Designing a minibinder against the bacterial ribonuclease VapC

This site on VapC poses a problem of mixed chemistry. Its helices display leucine, valine and isoleucine side chains among charged arginines and glutamates. A binder has to cover the nonpolar surface while leaving the nearby charges either in water or beside a suitable partner.

Target sequence: MANTAIHLDTCFLIRALVPGTEQDRRLRQWLREGQPLCMTSIAWTEFLCGPLKPEELVLAEQIVTVRIDYSEQDARRAAEFFNATGRRRGTLADCMIAASARERGAALVTMNVQDFQCFESFGLKLA

Starting binder sequence: MKRRKYREFLRLAYKIARALNRIFPPNKGMTQEDFFDILRALLSEARKEFFPDDDDYFRRRRYR

Modelled complex:
């Protein structure tokens, strides 16, 4: 069976770096299994905006081994998502993150499942 | 907390990470989880030496 790629959103990664959280436990399991962890450039930008301790930055850089550039195809998909889900102010970043995951057949891992549920009918996988 | 000291520690943290990657290359007997745990432990010890009386959570507030 092919492994589905894992895309992390920003809030999940922030919590995953806090020892003892459920997100920490999920992250550590993926690390044990050797699962590549991915983030879109949009989510990575949000993460880099912080605030971050310097050790958290270095740790995240070492474990998020795939940082995905945002493509023309991602942009077209994100616009489709945005237009199809009400053109709501403030949702564009979510559309971009969802589109990037959808275009790659990846599962998106987020703490804000309710913000991404609308994209499941358009093929987004949520983990 | 001074930004100069923060940047100096960050440079040290990158050196530690690079050294660990050289010693512990991918697919060479230890899991990514082991790498994560070892790196975290090394950075914690380095932080204690670099900021011996510093409160870790004060640094987090500076980078919100």
């Amino acid at each position: 069976m092919a492994n589905t790629a894992i895309h992390l959103d920003t809030c999940f990664l922030i919590r995953a770096l806090v020892p003892g959280t459920e997100q920490d436990r999920r992250l550590r399991q993926w690390l044990r299994e050797g699962q590549p962890l991915c983030m879109t450039s949009i989510a990575w930008t949000e993460f880099l905006c912080g605030p971050l301790k310097p050790e958290e930055l270095v740790l995240a850089e070492q474990i998020v081994t795939v940082r995905i550039d945002y493509s023309e195809q991602d942009a077209r998909r994100a616009a489709e998502f945005f237009n199809a889900t009400g053109r709501r102010r403030g949702t564009l970043a979510d559309c971009m993150i969802a589109a990037s995951a959808r275009e790659r057949g990846a599962a998106l891992v987020t703490m804000n499942v309710q913000d991404f549920q609308c994209f499941e009918s358009f093929g987004l996988k949520l983990a | 907390m001074k930004r100069r000291k923060y940047r100096e520690f960050l440079r040290l943290a990158y050196k530690i990470a690079r050294a660990l990657n050289r010693i512990f290359p991918p697919n060479k007997g230890m899991t990514q989880e082991d790498f994560f745990d070892i790196l975290r432990a090394l950075l914690s010890e380095a932080r204690k030496e670099f900021f011996p009386d510093d409160d870790d959570y004060f640094r987090r507030r500076r980078y919100r």

The binder has 64 residues and meets the target with two helices. Helix 1 lies along the target's stretch from Pro54 to Gln62, while helix 2 reaches from that stretch across to the target's Leu17, Arg28, Leu31 and Arg32. All structures and outcomes here are computed, and none has been measured in a laboratory. Each trial alters the working design, the best sequence so far, and is compared with it.

Trial 1. The change F36Y, in helix 2, is predicted to be helpful. The binder's Phe36 sits among the target's Leu17, Leu31, Leu59 and Ile63. Tyrosine keeps these neighbours and also leans against the target's Arg28. Elsewhere, binder Arg40 gains a hydrogen bond to the backbone of target Leu17, and binder Phe9 reaches target Glu55. A ring with a polar tip plausibly suits a nonpolar patch with a charged rim. This variant becomes the working design.

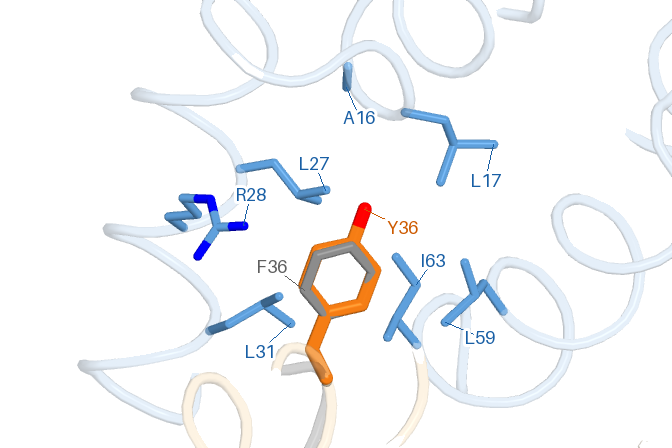
F36Y, with the old side chain in gray, the new one in orange, and target residues including Leu17, Arg28, Leu31, Leu59 and Ile63 in blue. Here and below, any dashes link polar atoms that lie close in one sampled model; the text follows the consensus of the predictions, so the two can differ.

Trial 2. With F9L, in helix 1, the design ranks far lower. The binder's Phe9 rests on the target's Pro54 and Glu55, whereas leucine here finds no lasting contact. The binder shifts, and its Tyr14 and Ala17 lose the target's Glu61 and Gln62, respectively. In this sequence, the ring seems to help hold helix 1 in place. Phe9 stays.

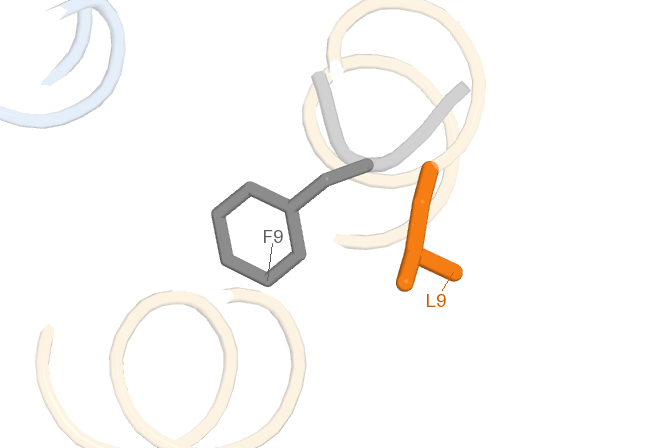
F9L in overlaid binders, with no target residue near enough to draw.

Trial 3. Y36V, D37Q and R40D, all in helix 2, are together strongly disfavored by the calculation. The variant cannot be placed reliably on the target, so its contacts are unknown. The changes remove the ring from the nonpolar patch, the charge that pairs with target Arg28, and the hydrogen bond donor to target Leu17. Any of these losses could matter, and none of the changes is kept.

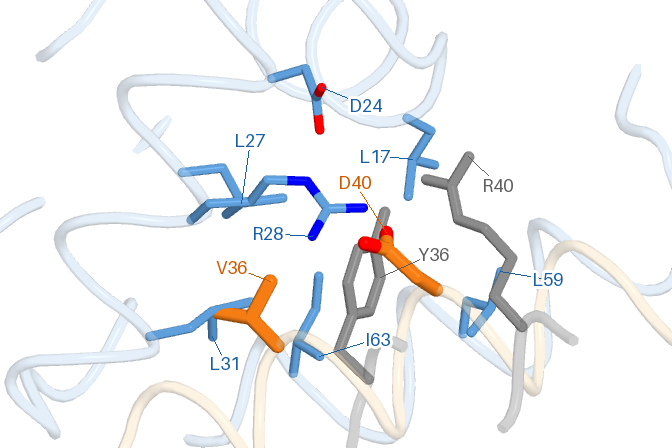
Y36V and R40D on the earlier design's pose, with target Leu17, Asp24, Arg28, Leu31 and Leu59.

Trial 4. Combining Y36W, D37N and L43E in helix 2 is predicted to be very harmful. No trustworthy arrangement of the complex emerges. Tryptophan may be too bulky for the space that binder Tyr36 fills, and asparagine cannot form a salt bridge with target Arg28. Glutamate puts a negative charge where binder Leu43 touched the target's Glu55 and Val58. These possible causes cannot be separated, and the working design stands.

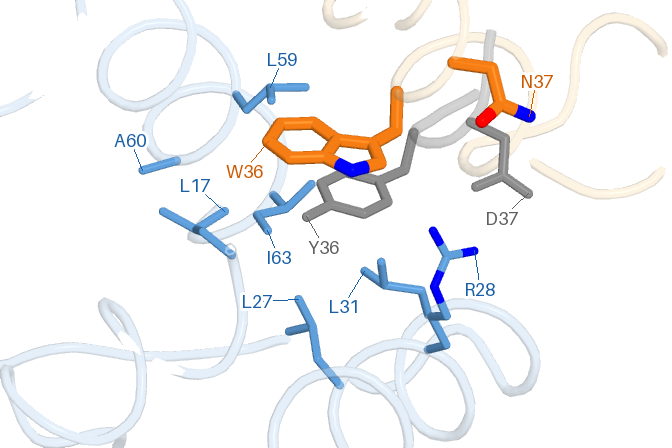
Y36W and D37N on the earlier design's pose, with target Leu17, Arg28, Leu31, Leu59 and Ile63.

Trial 5. N21R, in helix 1, is predicted to be harmless, with no clear gain. The binder's Asn21 forms a hydrogen bond with target Gln62, and arginine bonds to the backbone of that same residue. Binder Arg61 also comes to touch target Leu52. One polar link appears to substitute for another, and Asn21 is retained.

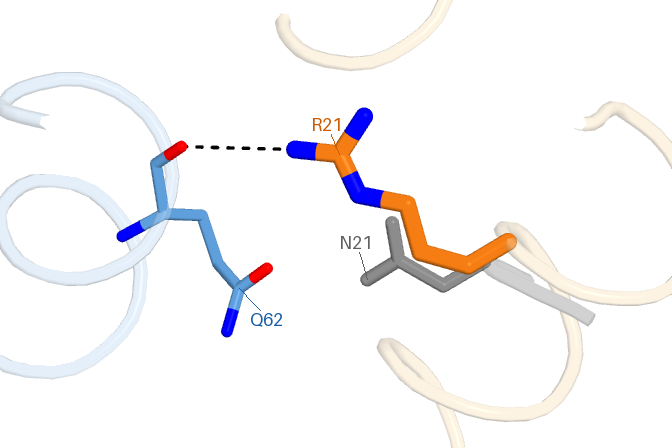
N21R beside the target's Gln62.

Trial 6. After R40V, in helix 2, the design is predicted to bind much more weakly. The binder's Arg40 lies against the target's Pro19 and Leu59 and donates a hydrogen bond to the backbone of target Leu17. Valine keeps only Leu59. Helix 1 gains contacts with target Glu55 through its Tyr6 and Leu10, but its Phe9 comes away and its Tyr14 loses the hydrogen bond to target Glu61. Arginine's reach and polar tip probably matter here, despite the like charge of target Arg28 nearby. The change is dropped.

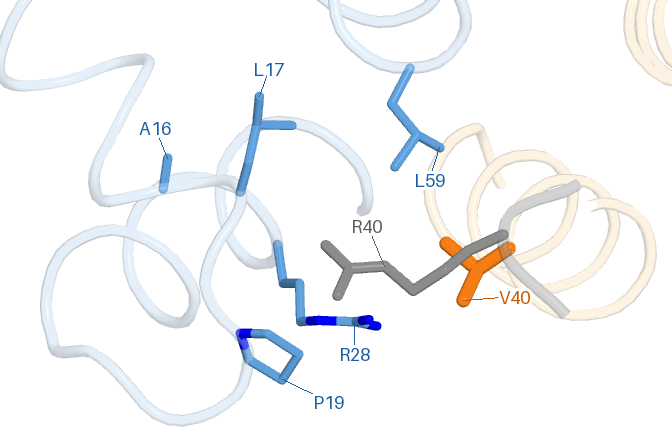
R40V with the target's Leu17, Pro19, Arg28 and Leu59.

Trial 7. E33F, R40F and R47K enter helix 2 together, and the modelled interface deteriorates sharply. The calculation finds no dependable placement. In the working design, binder Glu33 forms salt bridges with the target's Arg28 and Arg32, and binder Arg40 bonds to the target backbone. Phenylalanine can do neither. Lysine preserves the charge with which binder Arg47 meets target Glu55, so it looks milder, but its own effect is unknown. All three are discarded.

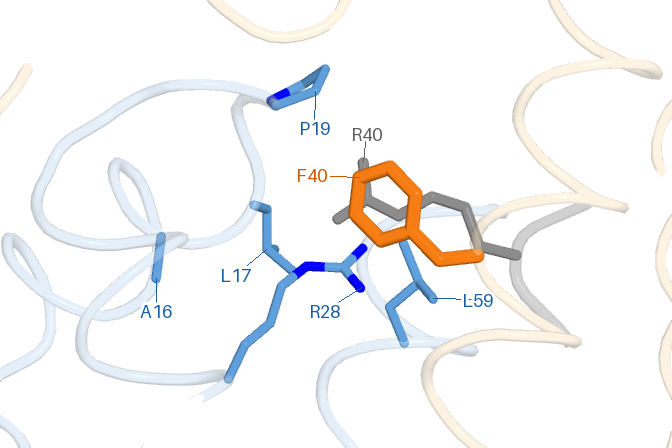
R40F with the target's Ala16, Leu17, Pro19, Arg28 and Leu59.

Trial 8. F51R, in the loop after helix 2, ranks far lower. The binder's Phe51 only grazes target Pro54, and arginine holds no contact at all. Yet the binder moves, its Phe9 leaves the target's Pro54 and Glu55, and its Tyr14 loses the hydrogen bond to target Glu61. New contacts, including binder Leu39 with target Val58, do not compensate. Phe51 may support the binder's own fold, and it stays.

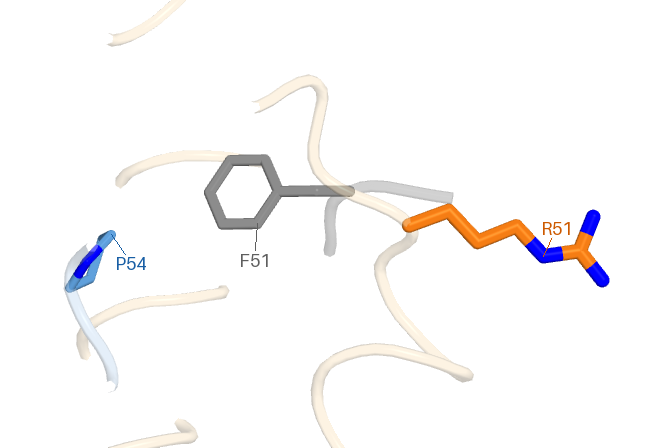
F51R near the target's Pro54.

Trial 9. With Y6W and Y14R in helix 1 and D37L in helix 2, the design is predicted to bind more tightly. Binder Tyr6 touches only target Pro54, whereas tryptophan spreads over the target's Leu52, Lys53 and Pro54 and forms a hydrogen bond to the Leu52 backbone. Binder Arg14 meets target Glu61 with a salt bridge, replacing tyrosine's packing and hydrogen bond. Binder Leu37 rests against target Arg28 where aspartate made a salt bridge. Meanwhile, binder Arg40 trades its bond to target Leu17 for a salt bridge with target Asp24. Broader packing and new charge pairs could both contribute, so no single change earns the credit. All three enter the working design.

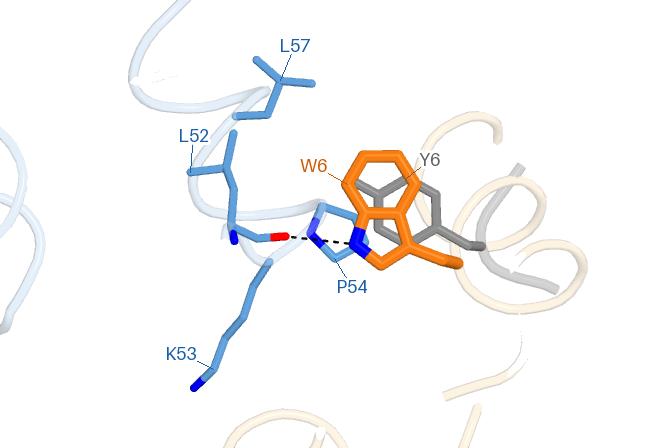
Y6W with the target's Leu52, Lys53, Pro54 and Leu57.

Trial 10. E49A, in helix 2, leaves the ranking about the same. Neither glutamate nor alanine keeps in touch with the target, and both suit a helix, which may explain the tolerance. The working design keeps Glu49.

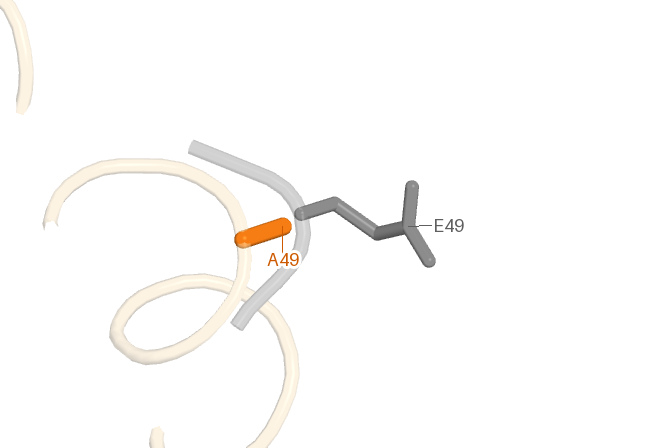
E49A, with no target residue near enough to draw.

Trial 11. W6Y, Y36F and L37D restore three starting residues, and the combination is disfavored by the calculation. Binder Tyr6 keeps the backbone hydrogen bond to target Leu52, but its packing shrinks to target Pro54. Binder Phe36 loses the target's Leu27 and Arg28, both of which tyrosine reaches in the working design. Binder Asp37 regains its salt bridge with target Arg28, while binder Leu43 loses target Leu59. Lost packing seems to outweigh the recovered charge pair and new contacts from the binder's tail, although each change's share is unknown. None is carried forward.

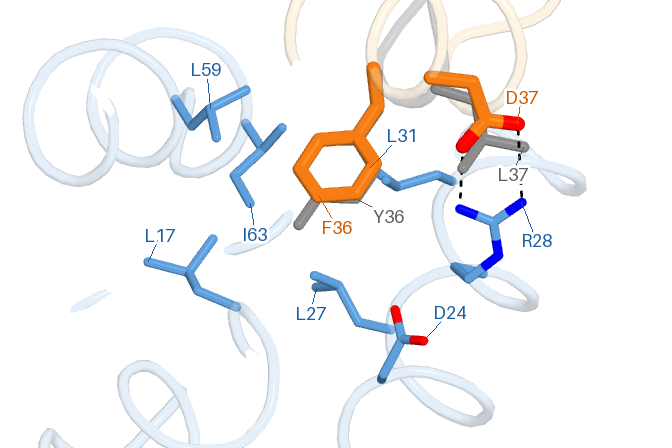
Y36F and L37D with the target's Leu17, Asp24, Leu27, Arg28 and Leu31.

Trial 12. F9L in helix 1, P25E in the connecting loop and Q32G in helix 2 are jointly predicted to be harmless. Binder Leu9 loses target Glu55 but, unlike in trial 2, stays on target Pro54. Binder position 25 has no stable target contact before or after. Binder Gly32 replaces glutamine's packing against target Leu31 with a hydrogen bond between the backbones. The binder's Thr31 and Arg47 also reach the target's Arg32 and Lys53, respectively. These gains may offset the missing ring, but the working design is unchanged.

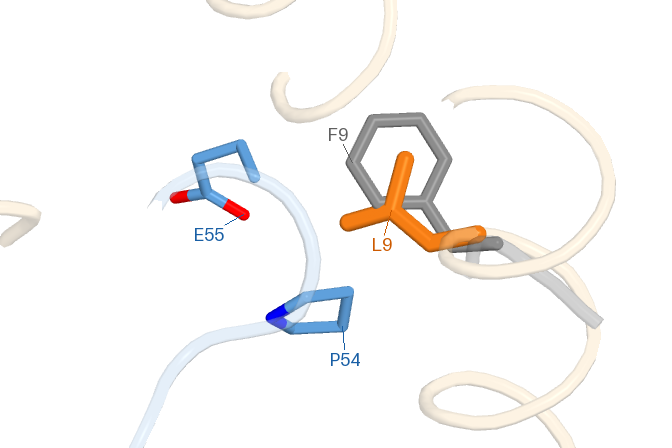
F9L with the target's Pro54 and Glu55.

Trial 13. The helix 2 changes Q32W, E33F and Y36L together rank far lower. The binder's position becomes too uncertain to read contacts from. The original residues all gather around target Leu31. Crowding there, loss of the salt bridges to the target's Arg28 and Arg32, and poorer filling of the nonpolar patch are all possible causes. The set is dropped.

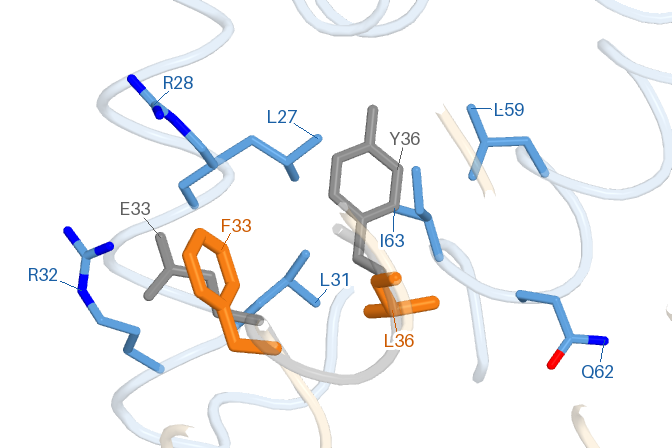
Y36L and E33F with the target's Leu27, Arg28, Leu31, Arg32 and Leu59.

Trial 14. F9L, now made alone in the current working design, is predicted to be very harmful. Leucine fails to keep the ring's contacts with the target's Pro54 and Glu55, and the binder shifts. Its Trp6 moves onto target Glu55, giving up the target's Lys53, Pro54 and the hydrogen bond to Leu52. This echoes trial 2 and suggests that P25E, Q32G or both compensated in trial 12. Phe9 remains.

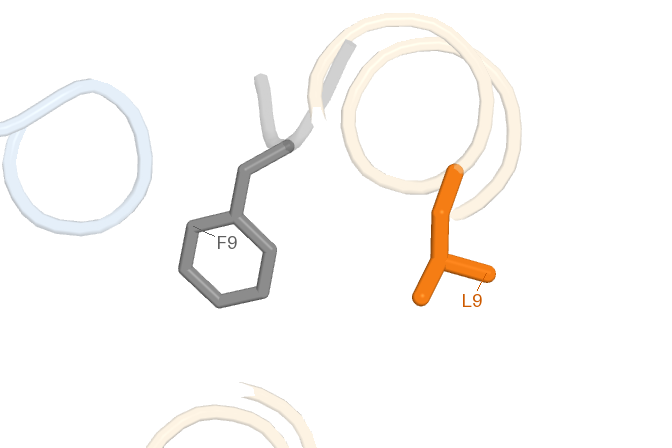
F9L with the old and new binders overlaid and no target residue close enough to show.

Trial 15. K5E, in helix 1, is strongly disfavored by the calculation. Neither side chain makes a persistent contact with the target, so the contacts do not explain the result. Reversing the charge might affect the binder's fold or its longer-range electrostatics. Lys5 is retained.

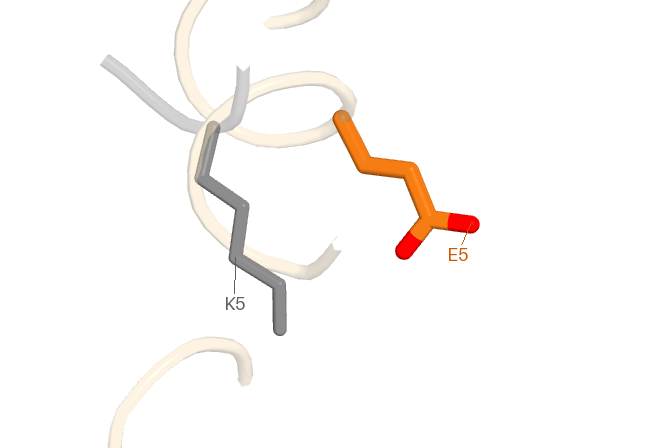
K5E in overlaid binders, with no target residue near enough to draw.

Trial 16. With E33W, L39V and L43W in helix 2, the modelled interface deteriorates greatly. No reliable complex is obtained. Replacing binder Glu33 removes the acid beside the target's Arg28 and Arg32. Valine shortens binder Leu39, which touches the target's Leu59 and Gln62. Tryptophan may overfill the place of binder Leu43 against the target's Glu55, Val58 and Leu59. The cause is not isolated, and the changes are discarded.

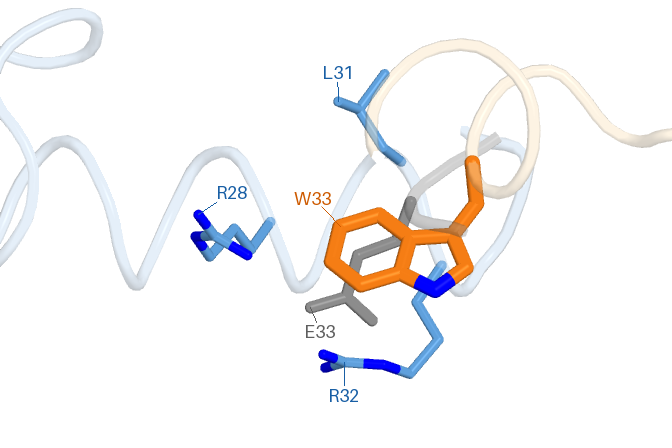
E33W with the target's Arg28, Leu31 and Arg32.

The best design overall comes from trial 9. It carries Y6W, Y14R, F36Y and D37L, ranks far higher than the start, and has a confidently predicted interface.

Final binder sequence: MKRRKWREFLRLARKIARALNRIFPPNKGMTQEDFYLILRALLSEARKEFFPDDDDYFRRRRYR

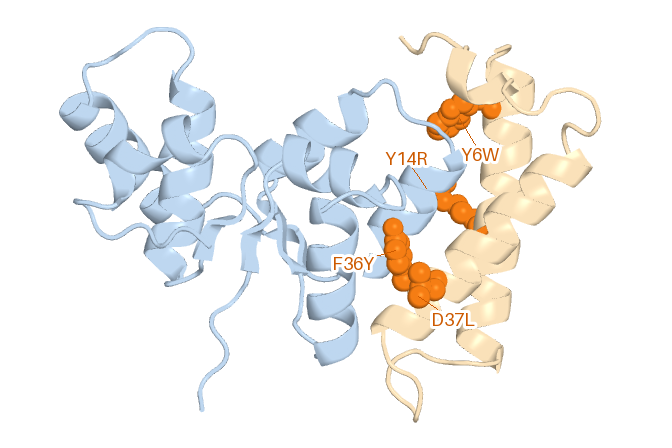
The whole final complex, with the target in pale blue, the binder in pale orange, and side chains that differ from the start as orange spheres.

On binder helix 2, the predictions favor a nonpolar centre with charged edges. Tyrosine at position 36, the only improvement shown in isolation, covers the target's Leu17, Leu27, Leu31, Leu59 and Ile63 and reaches its Arg28. Leucines at binder positions 37, 39 and 43 extend the packing. Binder position 40 favors a long, polar arginine over valine. Binder Glu33 pairs with the target's Arg28 and Arg32, and binder Arg47 with target Glu55, although neither position is tested alone.

On binder helix 1, the predictions favor aromatic rings at positions 6 and 9 around target Pro54, arginine at 14 opposite target Glu61, and a hydrogen-bonding side chain at 21 for target Gln62. Support for the binder's Trp6, Arg14 and Leu37 comes only from combined changes.

The calculations argue against shrinking binder Phe9 to leucine on its own, and against combinations that strip charges from helix 2 while resizing its packing residues. They also disfavor K5E and F51R, so a binder residue with little or no target contact is not necessarily free to change.